Scientist: How does a binder grip a surface where greasy side chains sit among acidic ones? That is the problem at this site on a bacterial acyl carrier protein.

The target's sequence is MTDLKNELRSLIVEALRLNQPPESIPENNLTATLGLDSINSLELLILVEDHFKIRINDEDLSVALVDSLDVLSNYITGKLLLPSQDSGEAEVGAII

The starting minibinder is PSKEEIKEMLNKLINLFPKVEKRIKRRGDKPLGGWKSNPMFQMIIAGFIAIGDEDIYKRLMKILDRADKGEIKTALEMLEELRKLVEDRLKELN

Here is the predicted structure of the unmutated complex.
């Protein structure tokens, strides 16, 4: 969880082209703090999919999902632990 | 909306396009889960309606409609056309 949140902080800085260190990314209230709108929130969620090799369900794409590192990291962890729940899961993560 | 606000929204769309294209290609034959019921996509469309560029928001809606129907190849072709239009609009705005 902590390593995952630090990984997310780095991804957020890179994805949004921020001029600040990853450790400066807060745990919560990311949309207001970082100026996230629906466009760059979608961009970030797609980059999260690509980085962790998971599939975010289309219905789960939301600004709320990126607003908290706890919420986002828990979502990612769930996809990594149980990748075979959906028919469209990543093959790399589905084979155990 | 100001010229700078329009530029900002168009630049965000340009940054988004390659990510959406890659995601759609990975999905292959699976349709999207209904963009009209998703507030995130609704807010994206609403933002472009507000800048008043009919060619952009109508094309976005058609692309999303095609993707929702599983017409992925058509959606990708339309996305590439939209990318070129947005790039031209940015050049016009400097």
């Amino acid at each position: 969880m902590t390593d995952l949140k630090n990984e997310l902080r780095s991804l957020i800085v890179e994805a949004l082209r921020l001029n600040q260190p990853p450790e400066s990314i807060p745990e919560n209230n990311l949309t207001a703090t970082l100026g996230l709108d629906s466009i760059n929130s979608l961009e970030l969620l797609i980059l999260v999919e690509d980085h962790f090799k998971i599939r975010i369900n289309d219905e789960d794409l939301s600004v709320a999902l990126v607003d908290s590192l706890d919420v986002l990291s828990n979502y990612i962890t769930g996809k990594l632990l149980l990748p075979s729940q959906d028919s469209g899961e990543a093959e790399v993560g589905a084979i155990i | 909306p100001s010229k700078e606000e329009i530029k900002e929204m168009l630049n965000k769309l340009i940054n988004l396009f390659p990510k959406v294209e890659k995601r759609i290609k990975r999905r292959g034959d699976k349709p999207l889960g209904g963009w009209k019921s998703n507030p995130m996509f609704q807010m994206i469309i609403a933002g472009f309606i507000a800048i008043g560029d009919e060619d952009i928001y109508k094309r976005l809606m058609k692309i999303l409609d095609r993707a929702d129907k599983g017409e992925i190849k058509t959606a990708l072709e339309m996305l590439e056309e939209l990318r070129k239009l947005v790039e031209d609009r940015l050049k016009e705005l400097n």

Colleague: It has to cover the nonpolar patches without burying unpaired charges. All the structures and outcomes here are computed, not measured.

Scientist: Take the binder mutant K19L/N38D. K19 lies on target I46 and L47 and pairs with E43, while loop residue N38 hydrogen-bonds to the target backbone at D58 and L61.

Colleague: It ranks far worse than the start, with no reliable binding mode. Both substitutions make the binder more negative, which may suit an acidic target poorly.

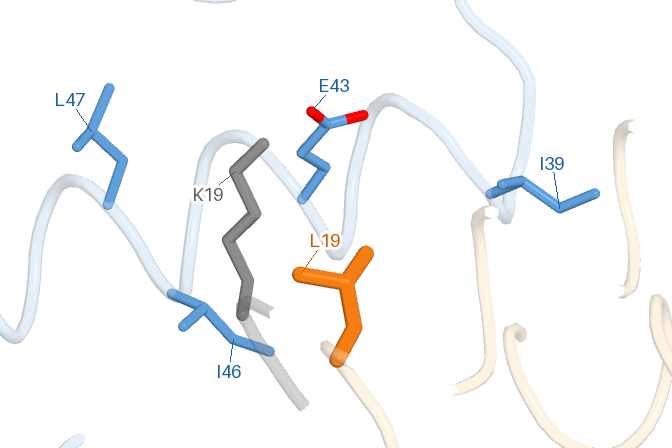
K19L near target E43, I46 and L47, with the old side chain gray, the new one orange and target residues blue. Here and below, any dashes link polar atoms that lie close in one sampled model; the description keeps to bonds found in a majority of the models.

Scientist: And M9Q/M43F? Binder M9 grazes target I39, and M43 grazes target S38.

Colleague: Again the ranking is far worse, and the binder finds no convincing placement. Such faint original contacts don't explain why.

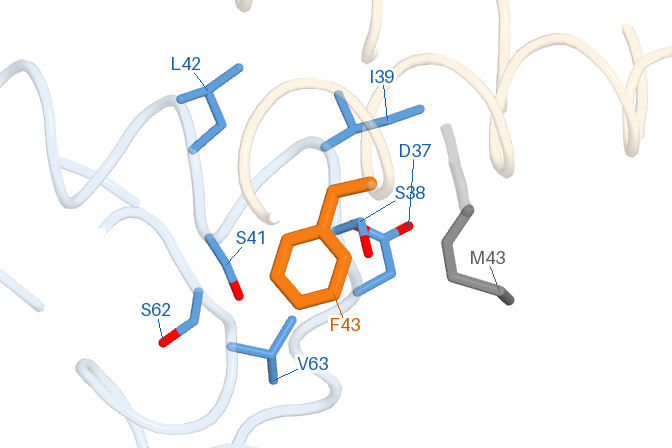
M43F overlaid on the earlier pose, near target S38, S41 and L42.

Scientist: What about K12P/L16I in the binder's first helix? K12 touches target I39 and forms a salt bridge with D37; L16 rests on target I39, L42 and E43.

Colleague: This is expected to reduce affinity sharply, and no dependable complex emerges. Losing the charge pair or straining the helix with proline and a branched isoleucine could contribute.

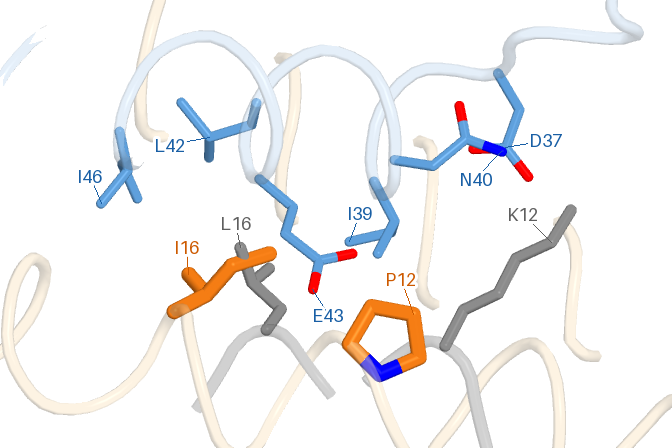
L16I and K12P beside target D37, I39, L42 and E43.

Scientist: R23Y/M40D? Binder R23 lies on target I46, pairs with E49 and D58, and hydrogen-bonds to the I56 backbone. Binder M40 covers a target patch including L42, L61 and V63.

Colleague: It ranks far worse, and its position is uncertain. Plausible costs are removing a cation from among acids and putting a carboxylate against leucines.

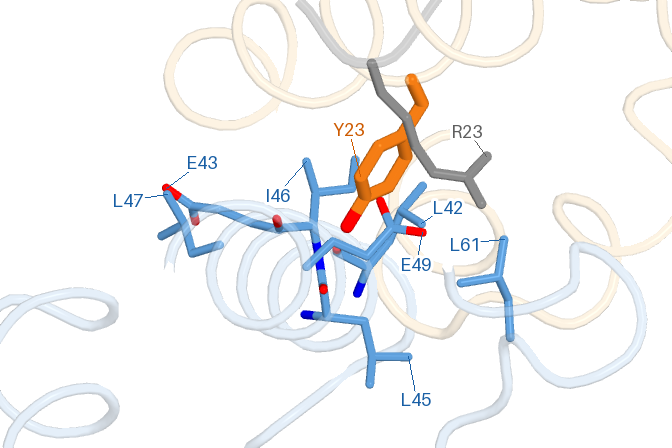
R23Y overlaid on the earlier pose, near target I46, E49 and L61.

Scientist: What of L13Y/M78F? Binder L13 just brushes target I39, and M78, in the fourth helix, has no consistent target contact.

Colleague: This one ranks far better and becomes the working design, with both substitutions carried forward. Y13 settles against target I39, while F78 stays out of contact. The pose shifts: binder R27 gains target E49 and the I56 backbone, and binder P39 meets target D58. Binder K12 loses packing contacts, and K22 its bridge to target D50. The ring may cover I39 better, or F78 may adjust the helical bundle; their effects can't be separated.

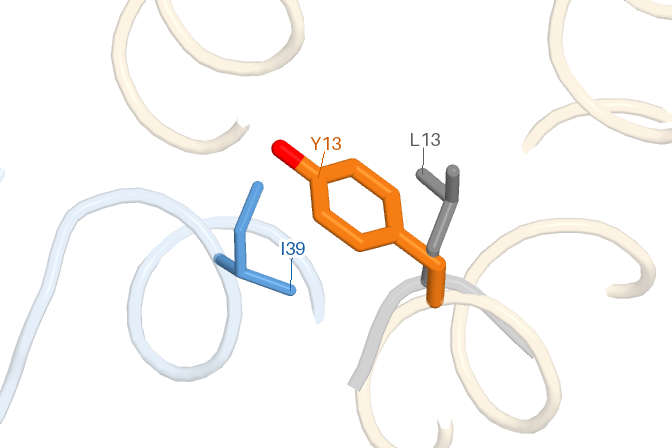
L13Y beside target I39.

Scientist: On that background, K19Q/R23L? Binder K19 still pairs with target E43, and R23 with target E49 and D58.

Colleague: It ranks worse. Q19 stays on target I46 and L47, and L23 on I46, but the salt bridges and the hydrogen bond to I56 disappear. Nonpolar contact alone apparently doesn't compensate.

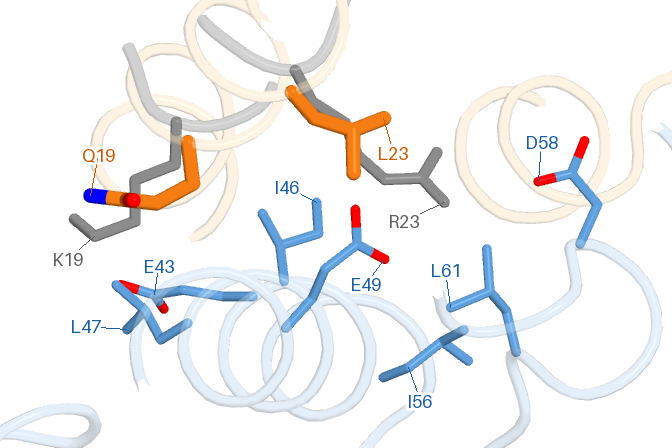
R23L and K19Q among target E43, I46, E49 and D58.

Scientist: L16R/R27Q? Binder L16 sits on target I39, L42 and E43. Binder R27 pairs with target E49 and D58, bonds to the I56 backbone and lies against R55.

Colleague: A large drop in affinity is expected. R16 pairs with target E43 and reaches the A15 backbone but leaves L42, while Q27 only skims target R55 and D58. The new salt bridge may not repay the lost leucine packing and R27's polar contacts.

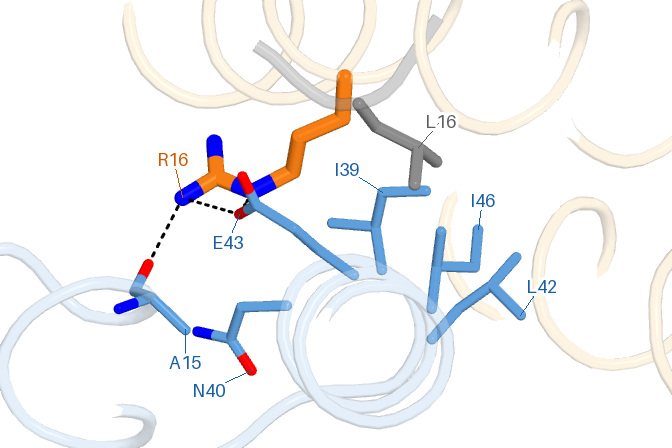
L16R near target A15, I39, L42 and E43.

Scientist: How does L16M/M43H fare? Besides binder L16, it changes M43, which now spreads over target S38, S41, L42, L61 and S62, its backbone hydrogen-bonded to S38.

Colleague: Worse than the working design. M16 keeps the leucine's partners, but H43 retains only target L61, adding a hydrogen bond to its backbone. A polar ring probably covers this patch less well, though M16 may share the cost.

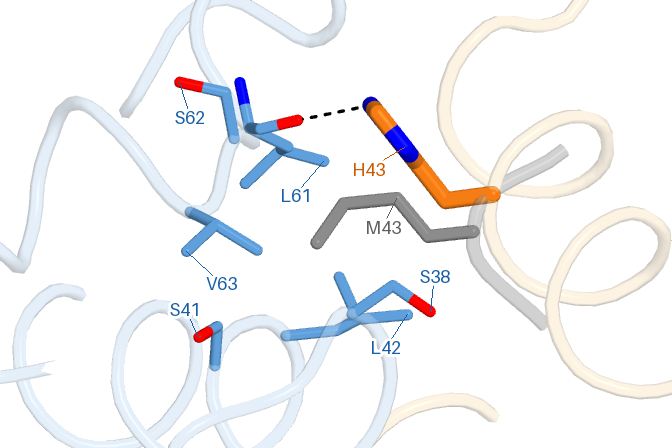
M43H near target S38, L42 and L61.

Scientist: And L16I/R23W? Binder L16 is on the target's I39 and L42 patch, and R23 sits between target E49 and D58.

Colleague: The pair is expected to reduce affinity. I16 keeps the same neighbours. W23 lies on target I46, E49 and L61 without the arginine's salt bridges or backbone bond, which suggests that bulk cannot replace those interactions.

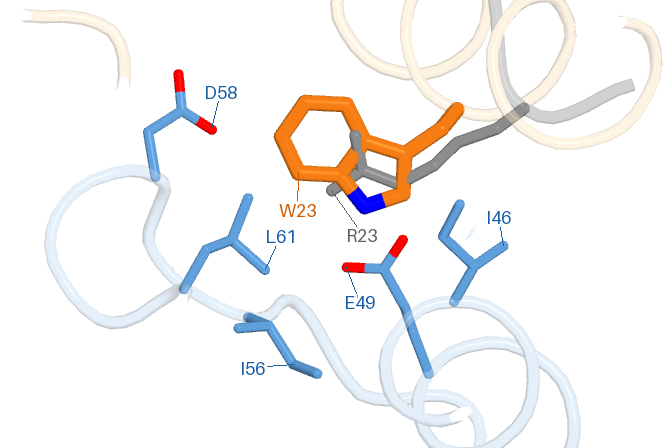
R23W near target I46, E49, D58 and L61.

Scientist: R23E/I44D? That alters the same binder arginine, along with I44, which rests on target L42.

Colleague: The mutant ranks far worse and has no trustworthy pose. E23 would face target carboxylates and D44 a leucine, so repulsion and buried charge are likely problems.

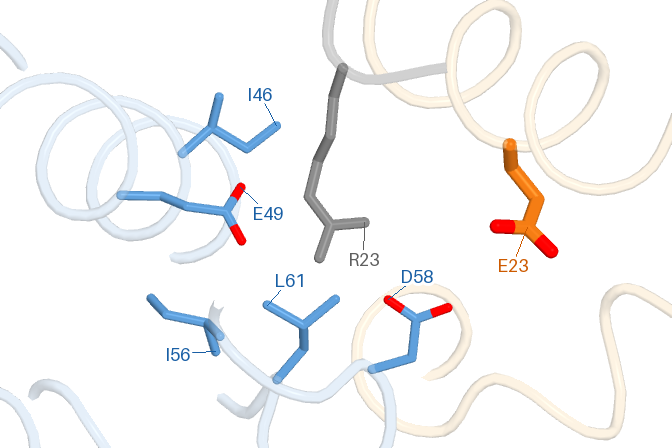
R23E overlaid on the earlier pose, near target E49 and D58.

Scientist: What about K19P/I44M? Binder K19 contacts target E43, I46 and L47, and I44 contacts target L42.

Colleague: The ranking is about level, so the working design stays. P19 keeps target I46 and L47, and M44 keeps L42. The E43 bridge goes, but binder K22 pairs with target D50 and binder V20 meets target I46, perhaps compensating. K19's charge therefore seems dispensable here, even with a proline in the helix.

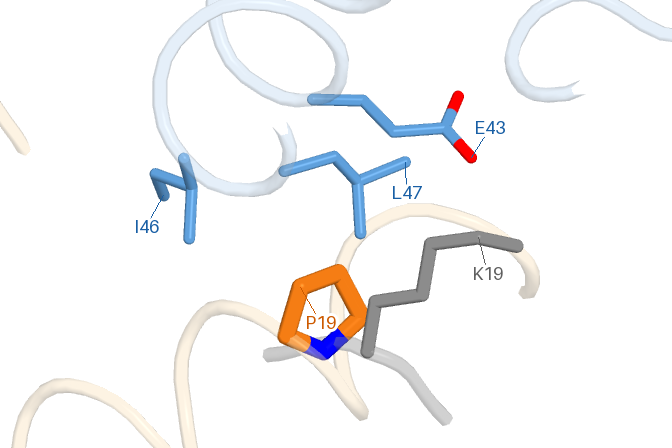
K19P beside target E43, I46 and L47.

Scientist: K22R/R23G? Binder K22 hardly reaches target D50, while R23 engages target I46, E49, I56 and D58.

Colleague: That is expected to reduce affinity greatly. R22 does pair with target D50, but G23 makes no lasting contact. A neighbouring salt bridge seemingly cannot replace R23, and glycine may also loosen the helix.

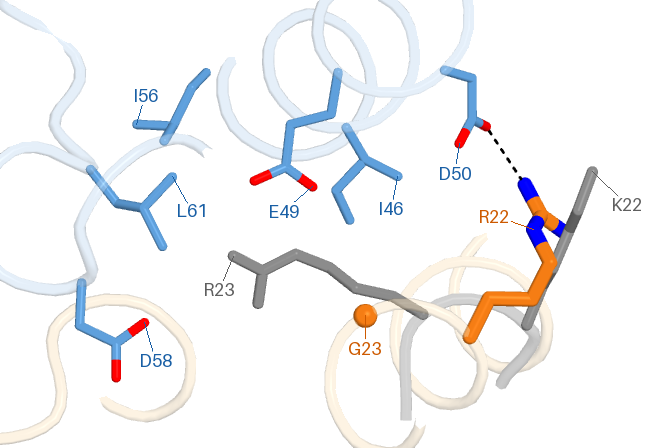
R23G and K22R near target I46, E49, D50 and D58.

Scientist: R27E/M40Q? Binder R27 pairs with target E49 and D58 but sits near the positive R55. Binder M40 touches target L42 and L61.

Colleague: Predicted affinity is essentially unchanged, and neither substitution is kept. E27 pairs with target R55 instead, and Q40 holds on to L42. With both charges within reach, position 27 can apparently find a partner either way.

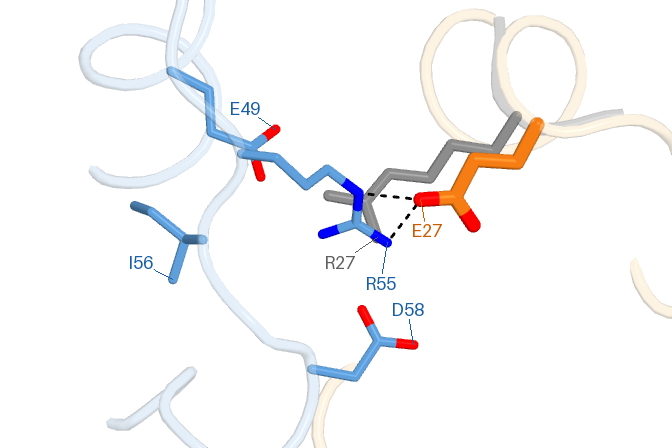
R27E among target E49, R55 and D58.

Scientist: And M40I/M43V, in the binder's second helix? Both methionines lie on target L42 and L61, and M43 also covers the nearby serines.

Colleague: It ranks about the same, so nothing is carried forward. I40 keeps both target leucines, while V43 touches only S38 and L42. Smaller aliphatic side chains seem adequate here.

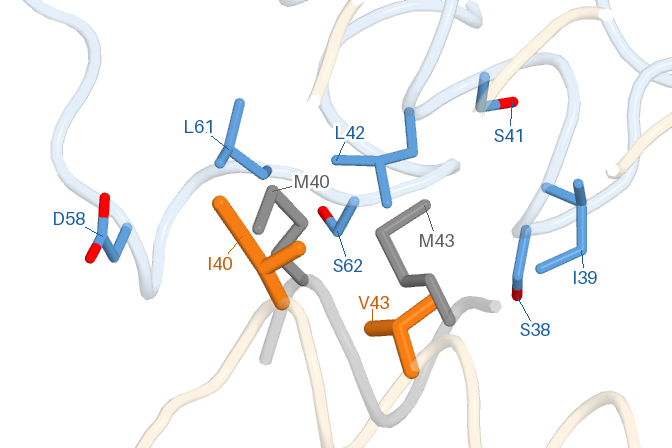
M43V and M40I near target S38, L42 and L61.

Scientist: V20L/M43F? Binder V20 lightly touches target L42 and I46, and M43 occupies the target patch around S38 and L61.

Colleague: This ranks worse. L20 packs against target L42 and I46, and F43 extends to target V63. But binder L16 loses target L42, and binder K19 loses packing on target E43 and I46. The added bulk may push the first helix out of place.

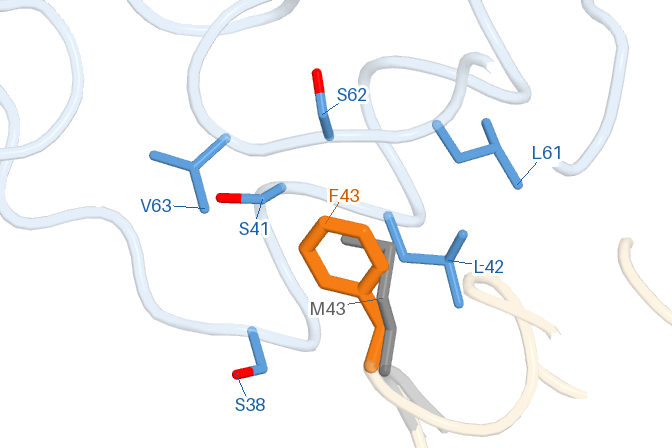
M43F near target S38, L42, L61 and V63.

Scientist: What about N15H/M43I? Binder N15 grazes target R17 and E43, and M43 lies across target L42, L61 and the serines.

Colleague: It is expected to enhance affinity, and both substitutions enter the working design. H15 rests against target R17, I43 sits on target S38, L42 and L61, and binder K22 regains target D50. Isoleucine reaches L61 where valine did not, without a ring's bulk, though H15 could equally account for the gain.

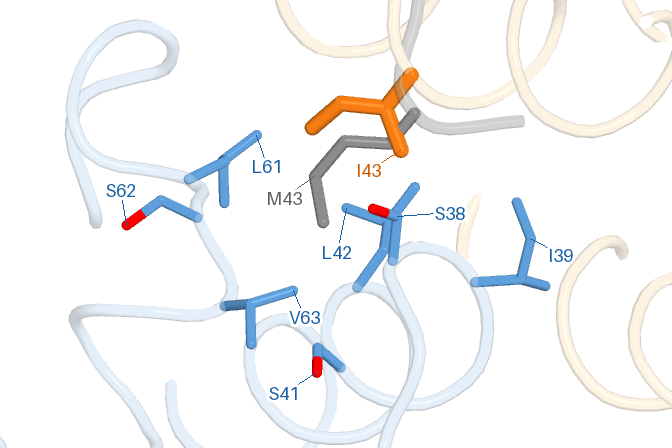
M43I near target S38, L42 and L61.

Scientist: M40F/I44W? Binder M40 touches target L42 and L61, and I44 touches L42.

Colleague: It ranks far worse than the working design. F40 and W44 keep the same target partners, so the contacts don't explain the drop. Crowding by the rings is one possibility.

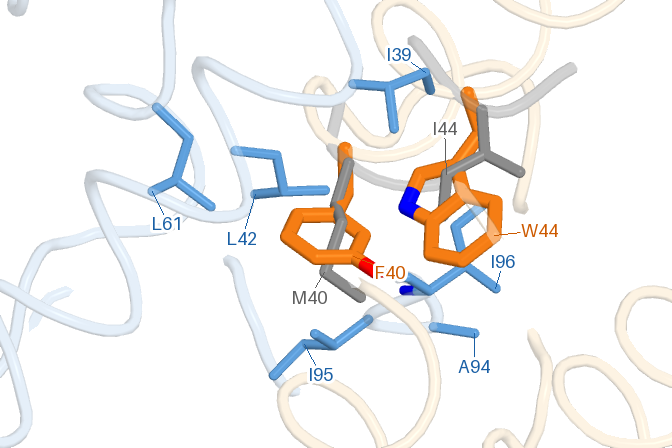
M40F and I44W near target I39, L42 and L61.

Scientist: Which design comes out best overall?

Colleague: The one carrying L13Y/N15H/M43I/M78F. It ranks far better than the start, with a confidently predicted interface.

Its sequence is PSKEEIKEMLNKYIHLFPKVEKRIKRRGDKPLGGWKSNPMFQIIIAGFIAIGDEDIYKRLMKILDRADKGEIKTALEFLEELRKLVEDRLKELN

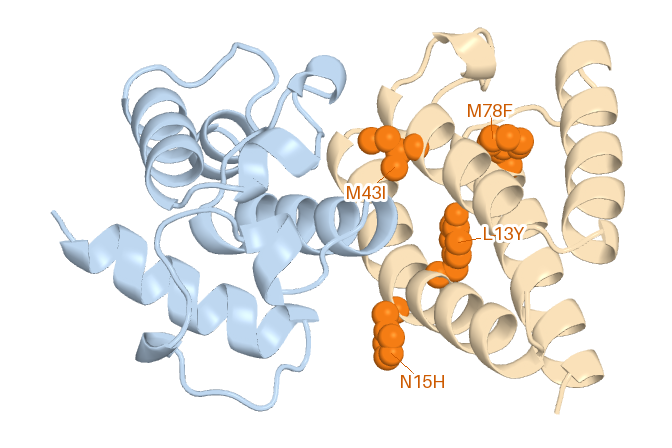
The final complex, with the target pale blue, the binder pale orange and side chains that differ from the start as orange spheres.

Scientist: So what does this target want from a binder?

Colleague: The predictions favor nonpolar packing bordered by positive charge, though paired substitutions make each position's role an inference. On the binder's first helix, they favor Y13 on target I39, alongside F78 elsewhere in the binder; H15 against target R17; and leucine at 16 over target I39 and L42. On the second helix, they favor moderately sized, uncharged side chains at 40, 43 and 44 over target L42 and L61, with isoleucine at 43 in the best combination.

The clearest polar preference is binder R23, joining target E49, D58 and the I56 backbone; every mutant replacing it ranks worse. Binder K12, K19, K22, R26 and R27 meet target acids too, although 19 and 27 can tolerate change. The predictions argue against acids or aromatic rings on the second helix's contact face, and against trading R23 or L16 for a new contact nearby.